Side-chain replacements in a nanobody against a phage connector protein

The target was a phage gp6-like head-tail connector protein.

Target sequence: MALITAQELLDENHIDSNDDEIATMNRLISDASALIRGSISDSVTDEQIMDNLPDQYNRAVSALATRLYFSRDLSEGYGIGIQIMINQIRARMWEVLNGKT

Starting nanobody, numbered sequentially along the chain: QLQLVESGGGLVQAGGSLRLSCTASGFTGVMGWFRQGPGKEREFVASILPSGYATYYADSVKGRFTISRDNAKNTLYLQMNSLKSEDTAVYYCATGTRLDGFFTSVEGFDYWGKGTRVTVSS

Structure prediction before any mutation:
């Protein structure tokens, strides 16, 4: 399973694609990935998370990128639903990464 | 292990401009600038998402300050124009990995530089 693409996320949200929307969504998927990975460790990769939690990671990246697309001001945070998804991914990935010693 | 090093502070006259830089030694998430004036608490100035797509500013600096980042150099910038005496402060570079989404508050940032002093004379 591969990480969600900009086109797939635009389709999921019923947004007509064009070069500008694809570029925007690519940046936001990249932002979502960086934020989630940063919460786990300073070195974990998309591939490592996708190898272990493909469905969960895709859902979290999709949800966060969508939130960033529709909301320019996150001063009140991501919302509890996204936070729960990210916390679950972080906990599981910490087990995976630390349990391999 | 992550280190943030600010530079570019100094003495400047009111109405003047100054550019701050912050070099990171590794991976960085949301990056931001905060400042602490004499006898005050550290306050939010500006922040920027990892891709540079979205930026956030304190109301007191909107239209005067511009945050930007160069990810190839792991460097964060703050262009400060139309400086006022109230902008006098130690300016701190910060990056955050907290996922509660507070990109505009101290609580959203885990790693901090040592700061660079900006003094605006009248």
């Amino acid at each position: 399973m591969a990480l969600i693409t900009a086109q797939e996320l635009l389709d999921e949200n019923h947004i007509d694609s064009n070069d500008d929307e694809i570029a925007t969504m690519n940046r936001l998927i990249s932002d979502a990935s960086a934020l989630i990975r940063g919460s786990i460790s300073d070195s974990v990769t998309d591939e490592q998370i996708m190898d272990n939690l493909p469905d969960q990671y895709n859902r979290a990246v999709s949800a966060l990128a969508t939130r960033l697309y529709f909301s320019r001001d996150l001063s009140e945070g991501y919302g509890i639903g996204i936070q729960i998804m990210i916390n679950q991914i972080r906990a599981r990935m910490w087990e995976v990464l630390n349990g391999k010693t | 292990q992550l280190q943030l090093v600010e530079s570019g502070g100094g003495l400047v006259q009111a109405g003047g401009s100054l550019r701050l830089s912050c070099t990171a030694s590794g991976f960085t998430g949301v990056m931001g600038w905060f400042r602490q004036g004499p006898g005050k608490e550290r306050e939010f100035v500006a922040s920027i998402l990892p891709s540079g797509y979205a930026t956030y500013y304190a109301d007191s600096v909107k239209g005067r300050f511009t945050i930007s980042r160069d990810n190839a150099k792991n460097t964060l910038y703050l262009q400060m124009n139309s400086l006022k005496s109230e902008d006098t402060a130690v300016y701190y570079c910060a990056t955050g990995t907290r996922l509660d989404g507070f990109f505009t508050s101290v609580e959203g940032f885990d790693y901090w530089g040592k700061g660079t002093r900006v003094t605006v004379s009248s």

All structures and binding outcomes here came from predictions, not measurements.

The first design put threonine in place of Phe102 and ranked level with the starting nanobody, which remained the reference, the best design so far. The ring had rested against the target's loop residues Ser75 and Glu76, while threonine reached only Ser75. The ring appeared dispensable.

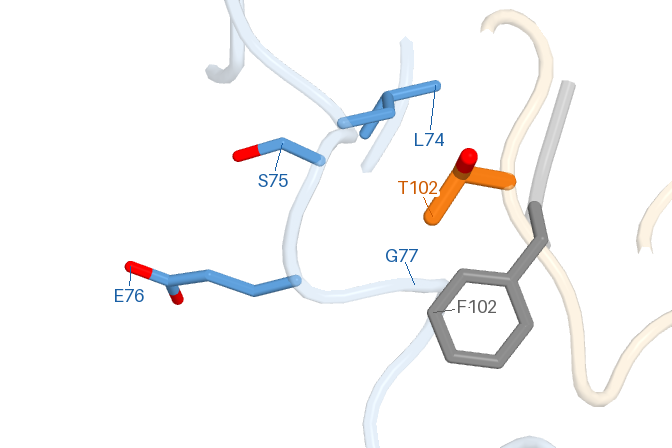
Threonine in place of Phe102 near target Ser75 and Glu76, with the old side chain gray, the new one orange and target residues blue. Dashes in these pictures mark polar contacts in a single prediction; only those that persist from model to model count as bonds in the text.

With arginine in place of Pro50, predicted affinity held steady. Proline had lain against Asp31, Ala34 and Leu35 on a target helix. Arginine kept only Ala34, with no evident cost or benefit.

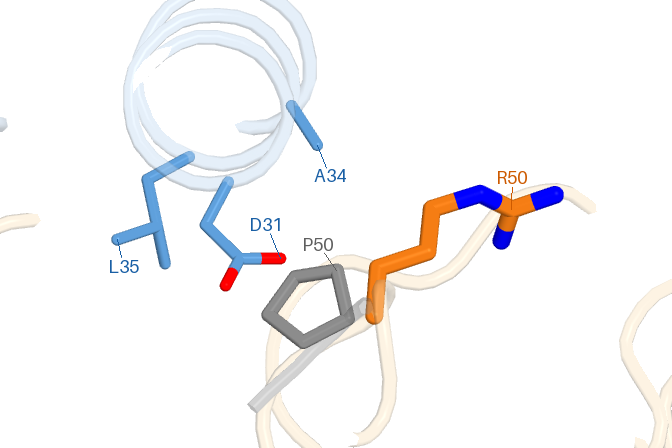
Arginine in place of Pro50, with target Asp31, Ala34 and Leu35.

Lysine in place of Leu49 sent computed binding sharply down. Leucine had leaned on the target's Asp31, so a positive charge might have seemed attractive, but the lysine design could not be placed reliably on the target. Burying a long, charged side chain there may have been too costly.

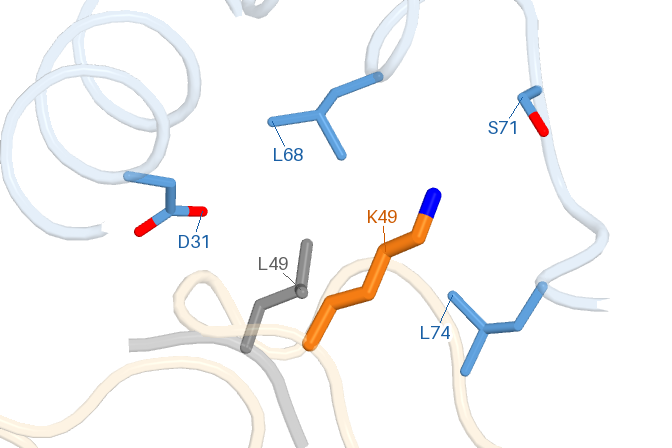
Lysine in place of Leu49, with target Asp31, Leu68, Ser71 and Leu74.

Arginine in place of Tyr56 left the ranking about the same. Tyrosine had only grazed the target's Arg72 and Leu74, whereas arginine formed a salt bridge with Asp73 between them. Such bridges often yield little because both charges must give up water. The reference kept its tyrosine.

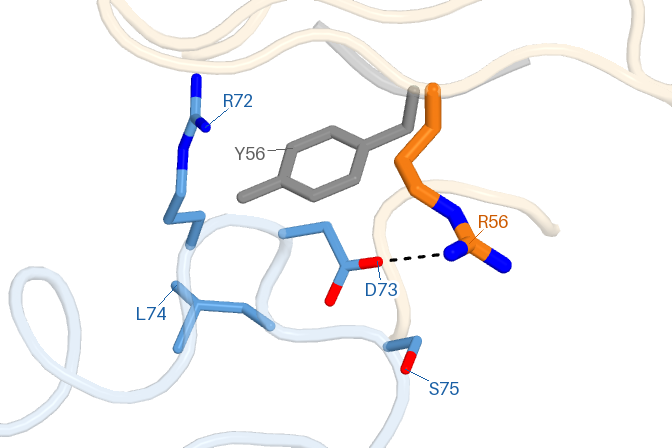
Arginine in place of Tyr56, with target Arg72, Asp73 and Leu74.

Phenylalanine in place of Gly101 brought neither predicted gain nor loss. Glycine had skimmed the target's Leu74, Gly77 and Tyr78, and the new ring found no lasting partner.

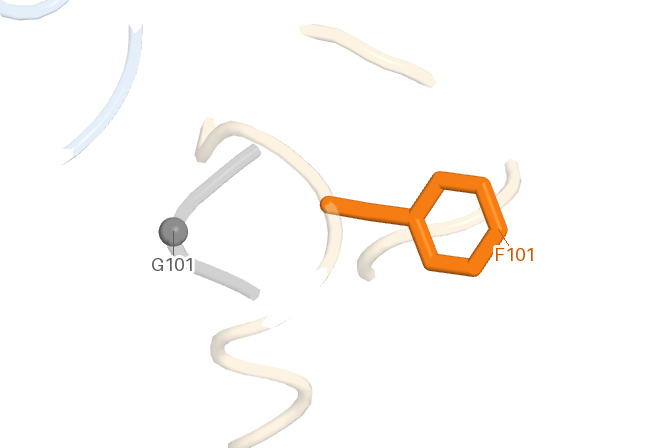
Phenylalanine in place of Gly101, with the old binder laid onto the new pose and no target residue close enough to draw.

Computed binding was essentially unchanged by tryptophan in place of Phe103. The larger ring kept the contacts with the target's Leu35, Leu74 and Tyr78 and added Leu68. This hydrophobic patch seemed to accept extra bulk without rewarding it.

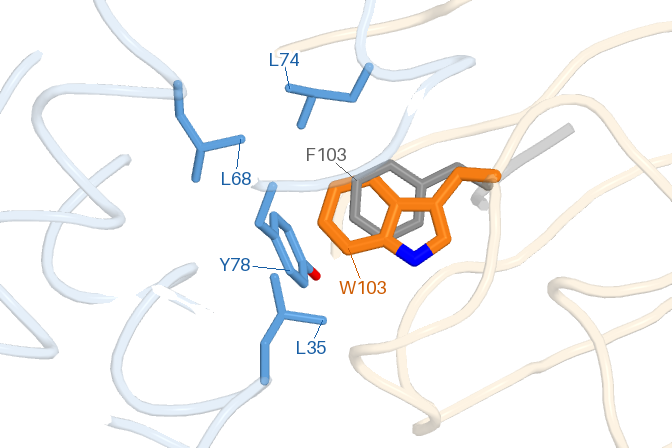
Tryptophan in place of Phe103, with target Leu35, Leu68, Leu74 and Tyr78.

A design with leucine in place of Asp100 ranked alongside the reference. A backbone hydrogen bond to the target's Gln83 gave way to glancing contacts with Tyr78 and Gln83, suggesting that neither that bond nor the negative charge was essential.

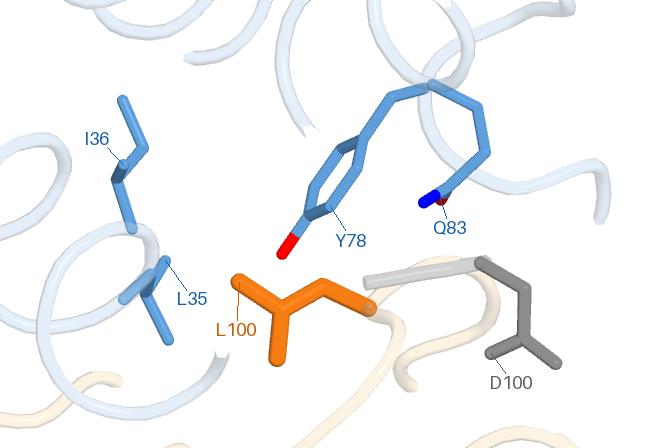
Leucine in place of Asp100, with target Tyr78 and Gln83.

Predicted affinity decreased with tyrosine in place of Ser51. Serine had hydrogen-bonded to the target's Asp31 through both backbone and side chain. The tyrosine design had no dependable binding geometry; its ring may have been too large for so close an approach to the helix.

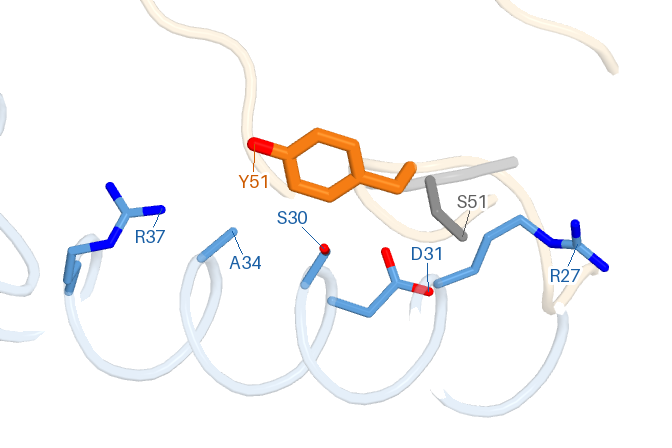
Tyrosine in place of Ser51, with target Arg27, Asp31 and Ala34.

Phenylalanine in place of Arg98 ranked higher, and this design became the reference. Arginine had made no stable contact, whereas Phe98 formed a backbone hydrogen bond to the target's Tyr78. The replacement may have settled the binder loop against this partly hydrophobic surface. The gain came even though binder Pro50 lost touch with target Ala34, and binder Leu99 with target Leu35 and Ile36.

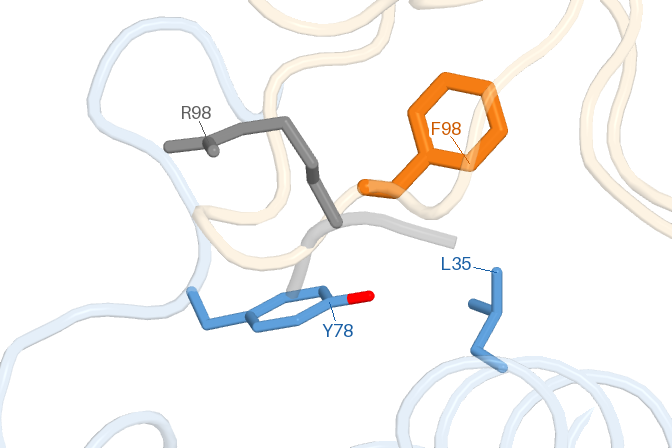
Phenylalanine in place of Arg98, with target Leu35 and Tyr78.

Proline in place of Ala54 produced a large predicted gain and joined Phe98 in the reference. Alanine had had no consistent partner, and proline only brushed the target's Leu28 and Asp31, too little to explain the result. Elsewhere, binder Pro50 regained target Ala34, and binder Phe98 reached target Leu35. Because proline restricts the backbone, it may have held its loop in a shape suited to the helix.

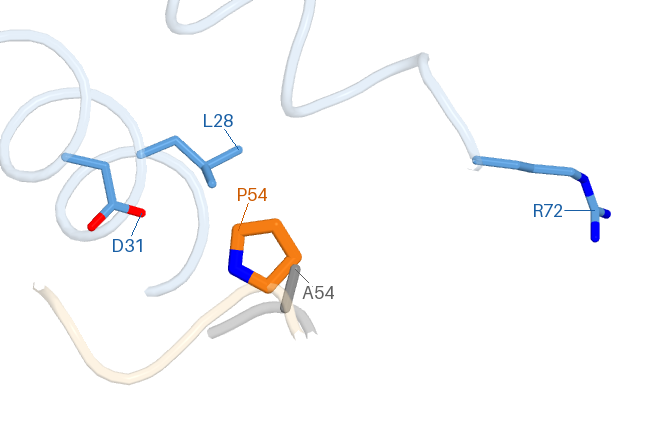
Proline in place of Ala54, with target Leu28, Asp31 and Arg72.

With valine in place of Gly52, the design ranked far lower and was set aside. Glycine had lightly touched the target's Arg27, and the valine complex could not be modelled with confidence. Glycine permits backbone angles that branched valine resists, so the loop may have lost a necessary turn.

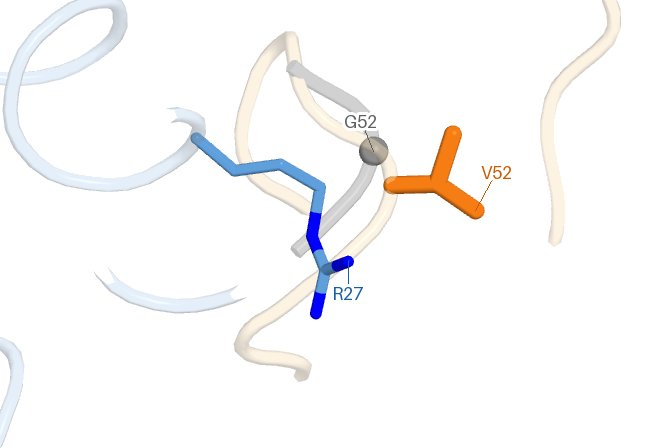
Valine in place of Gly52, with target Arg27.

Histidine in place of Leu99 made no real difference to predicted affinity. It preserved the contact with the target's Ser39 and the backbone hydrogen bond to Gln83, while losing Arg90. The position apparently did not demand a purely hydrophobic side chain, though the reference retained leucine.

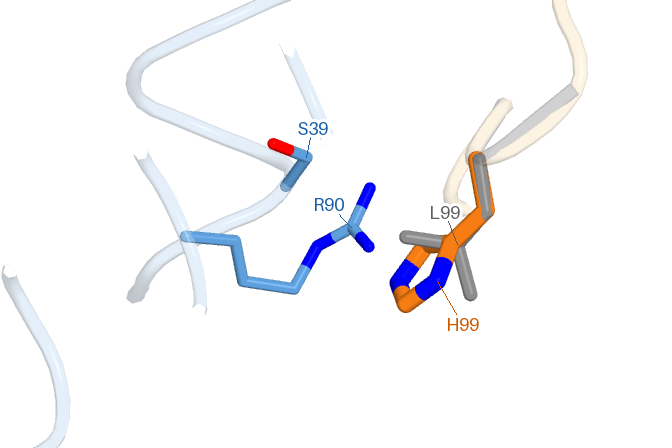
Histidine in place of Leu99, with target Ser39 and Arg90.

Computed binding went down with aspartate in place of Tyr56. In this reference, tyrosine rested against the target's Arg72; aspartate instead sat close to the target's Asp73. Repulsion between like charges was the likely cause, consistent with the earlier tolerance of arginine. New hydrogen bonds from binder Tyr53 to target Thr24 and Arg27 did not rescue the design.

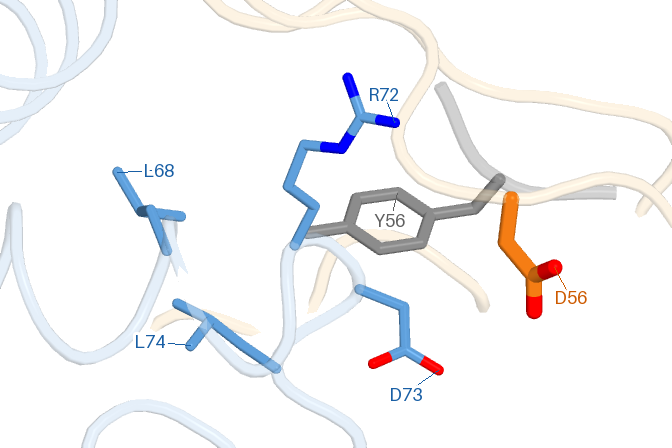
Aspartate in place of Tyr56, with target Arg72 and Asp73.

Tyrosine in place of Phe102 ranked on a par with the reference and was not adopted. Both rings lay along the target's Ser75, Glu76 and Gly77, and the added hydroxyl made no hydrogen bond to the target.

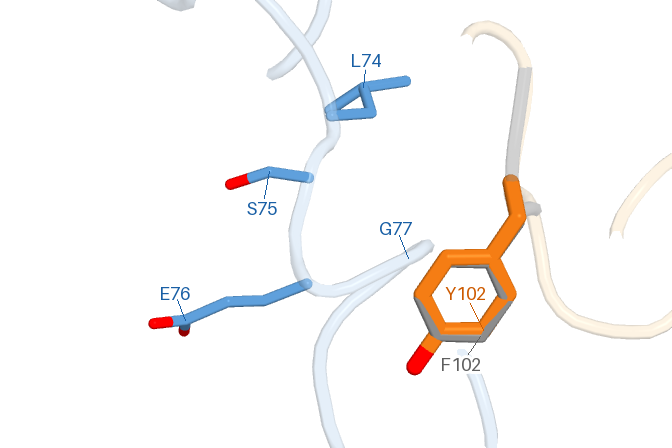
Tyrosine in place of Phe102, with target Ser75, Glu76 and Gly77.

Leucine in place of Gly29 increased predicted affinity and was carried into the reference. Where glycine had offered no persistent contact, leucine met Ala34 on the target helix. Binder Phe27 also reached target Asp42, although binder Phe98 lost target Leu35. Covering the small, nonpolar alanine plausibly supplied the benefit.

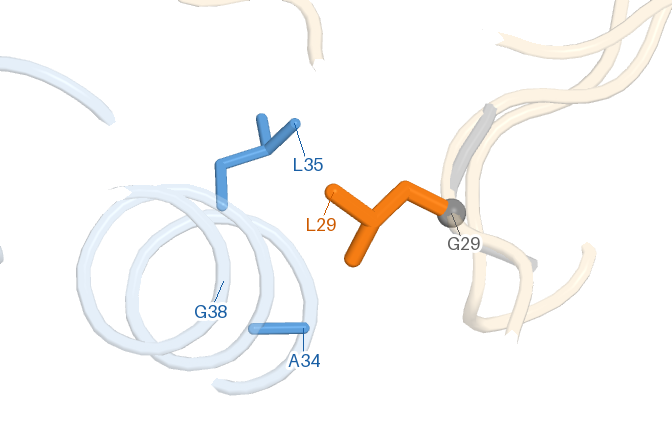
Leucine in place of Gly29, with target Ala34, Leu35 and Gly38.

Histidine in place of Thr104 left computed binding about where it was, and the reference stood. Threonine had scarcely reached the target's Asp73 and Ser75. Histidine pressed against Asp73, Leu74 and Ser75 and hydrogen-bonded to the backbone of Leu74 and Ser75, perhaps merely replacing bonds to water.

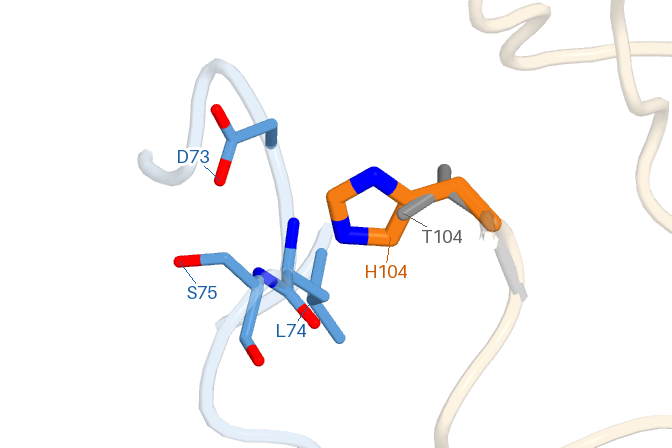
Histidine in place of Thr104, with target Asp73, Leu74 and Ser75.

Methionine in place of Phe98 gave no clear change in rank, so phenylalanine stayed. Methionine kept the backbone hydrogen bond to the target's Tyr78 and added contact with Leu35. Taken with the lower rank of arginine, this suggested that nonpolar character mattered more here than an aromatic ring.

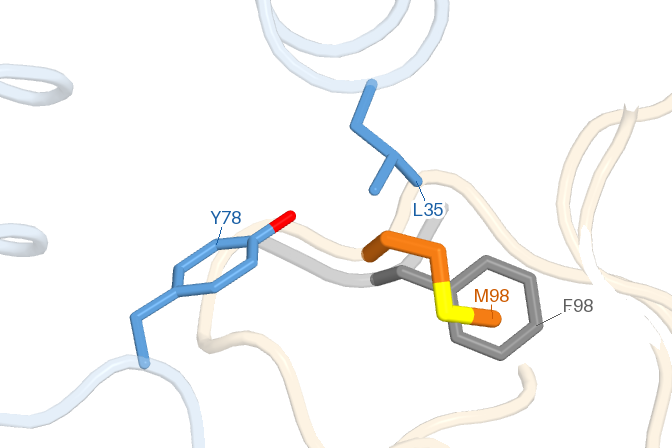
Methionine in place of Phe98, with target Leu35 and Tyr78.

The best design overall carried leucine in place of Gly29, proline in place of Ala54 and phenylalanine in place of Arg98. It ranked far higher than the starting nanobody, and its interface was predicted with confidence.

Final sequence: QLQLVESGGGLVQAGGSLRLSCTASGFTLVMGWFRQGPGKEREFVASILPSGYPTYYADSVKGRFTISRDNAKNTLYLQMNSLKSEDTAVYYCATGTFLDGFFTSVEGFDYWGKGTRVTVSS

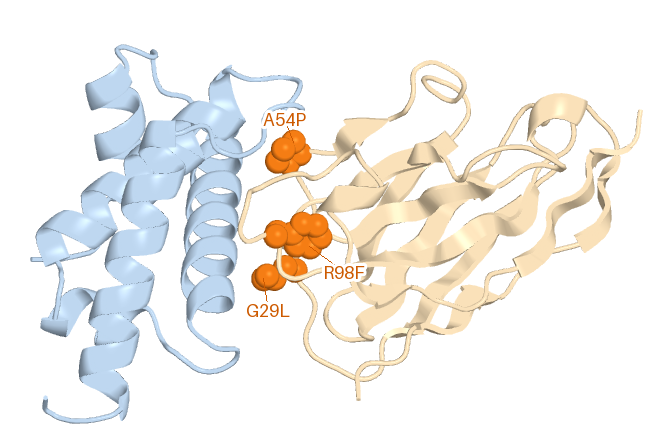
The final complex, with the target pale blue, the binder pale orange and side chains that differ from the start as orange spheres.

The predictions favored a binder that engaged both the target's helical face from Thr24 to Ser39 and its loop from Arg72 to Tyr78. Against the helix, they favored a nonpolar leucine at binder position 29 and a segment comprising Leu49, a small hydrogen-bonding Ser51, Gly52 and a rigid Pro54. Binder Phe27 and Tyr53 also lay on that face but were never varied. Toward the target loop, they favored a nonpolar residue at binder position 98, with its backbone bond to target Tyr78, and accepted either aromatic residue tried at 103. Binder positions 50 and 99 to 104 tolerated the replacements tried, but extra contacts there brought no predicted gain. The choices to avoid were lysine at 49, a bulky ring at 51, a branched side chain at 52 and a negative charge at 56, beside the target's Asp73.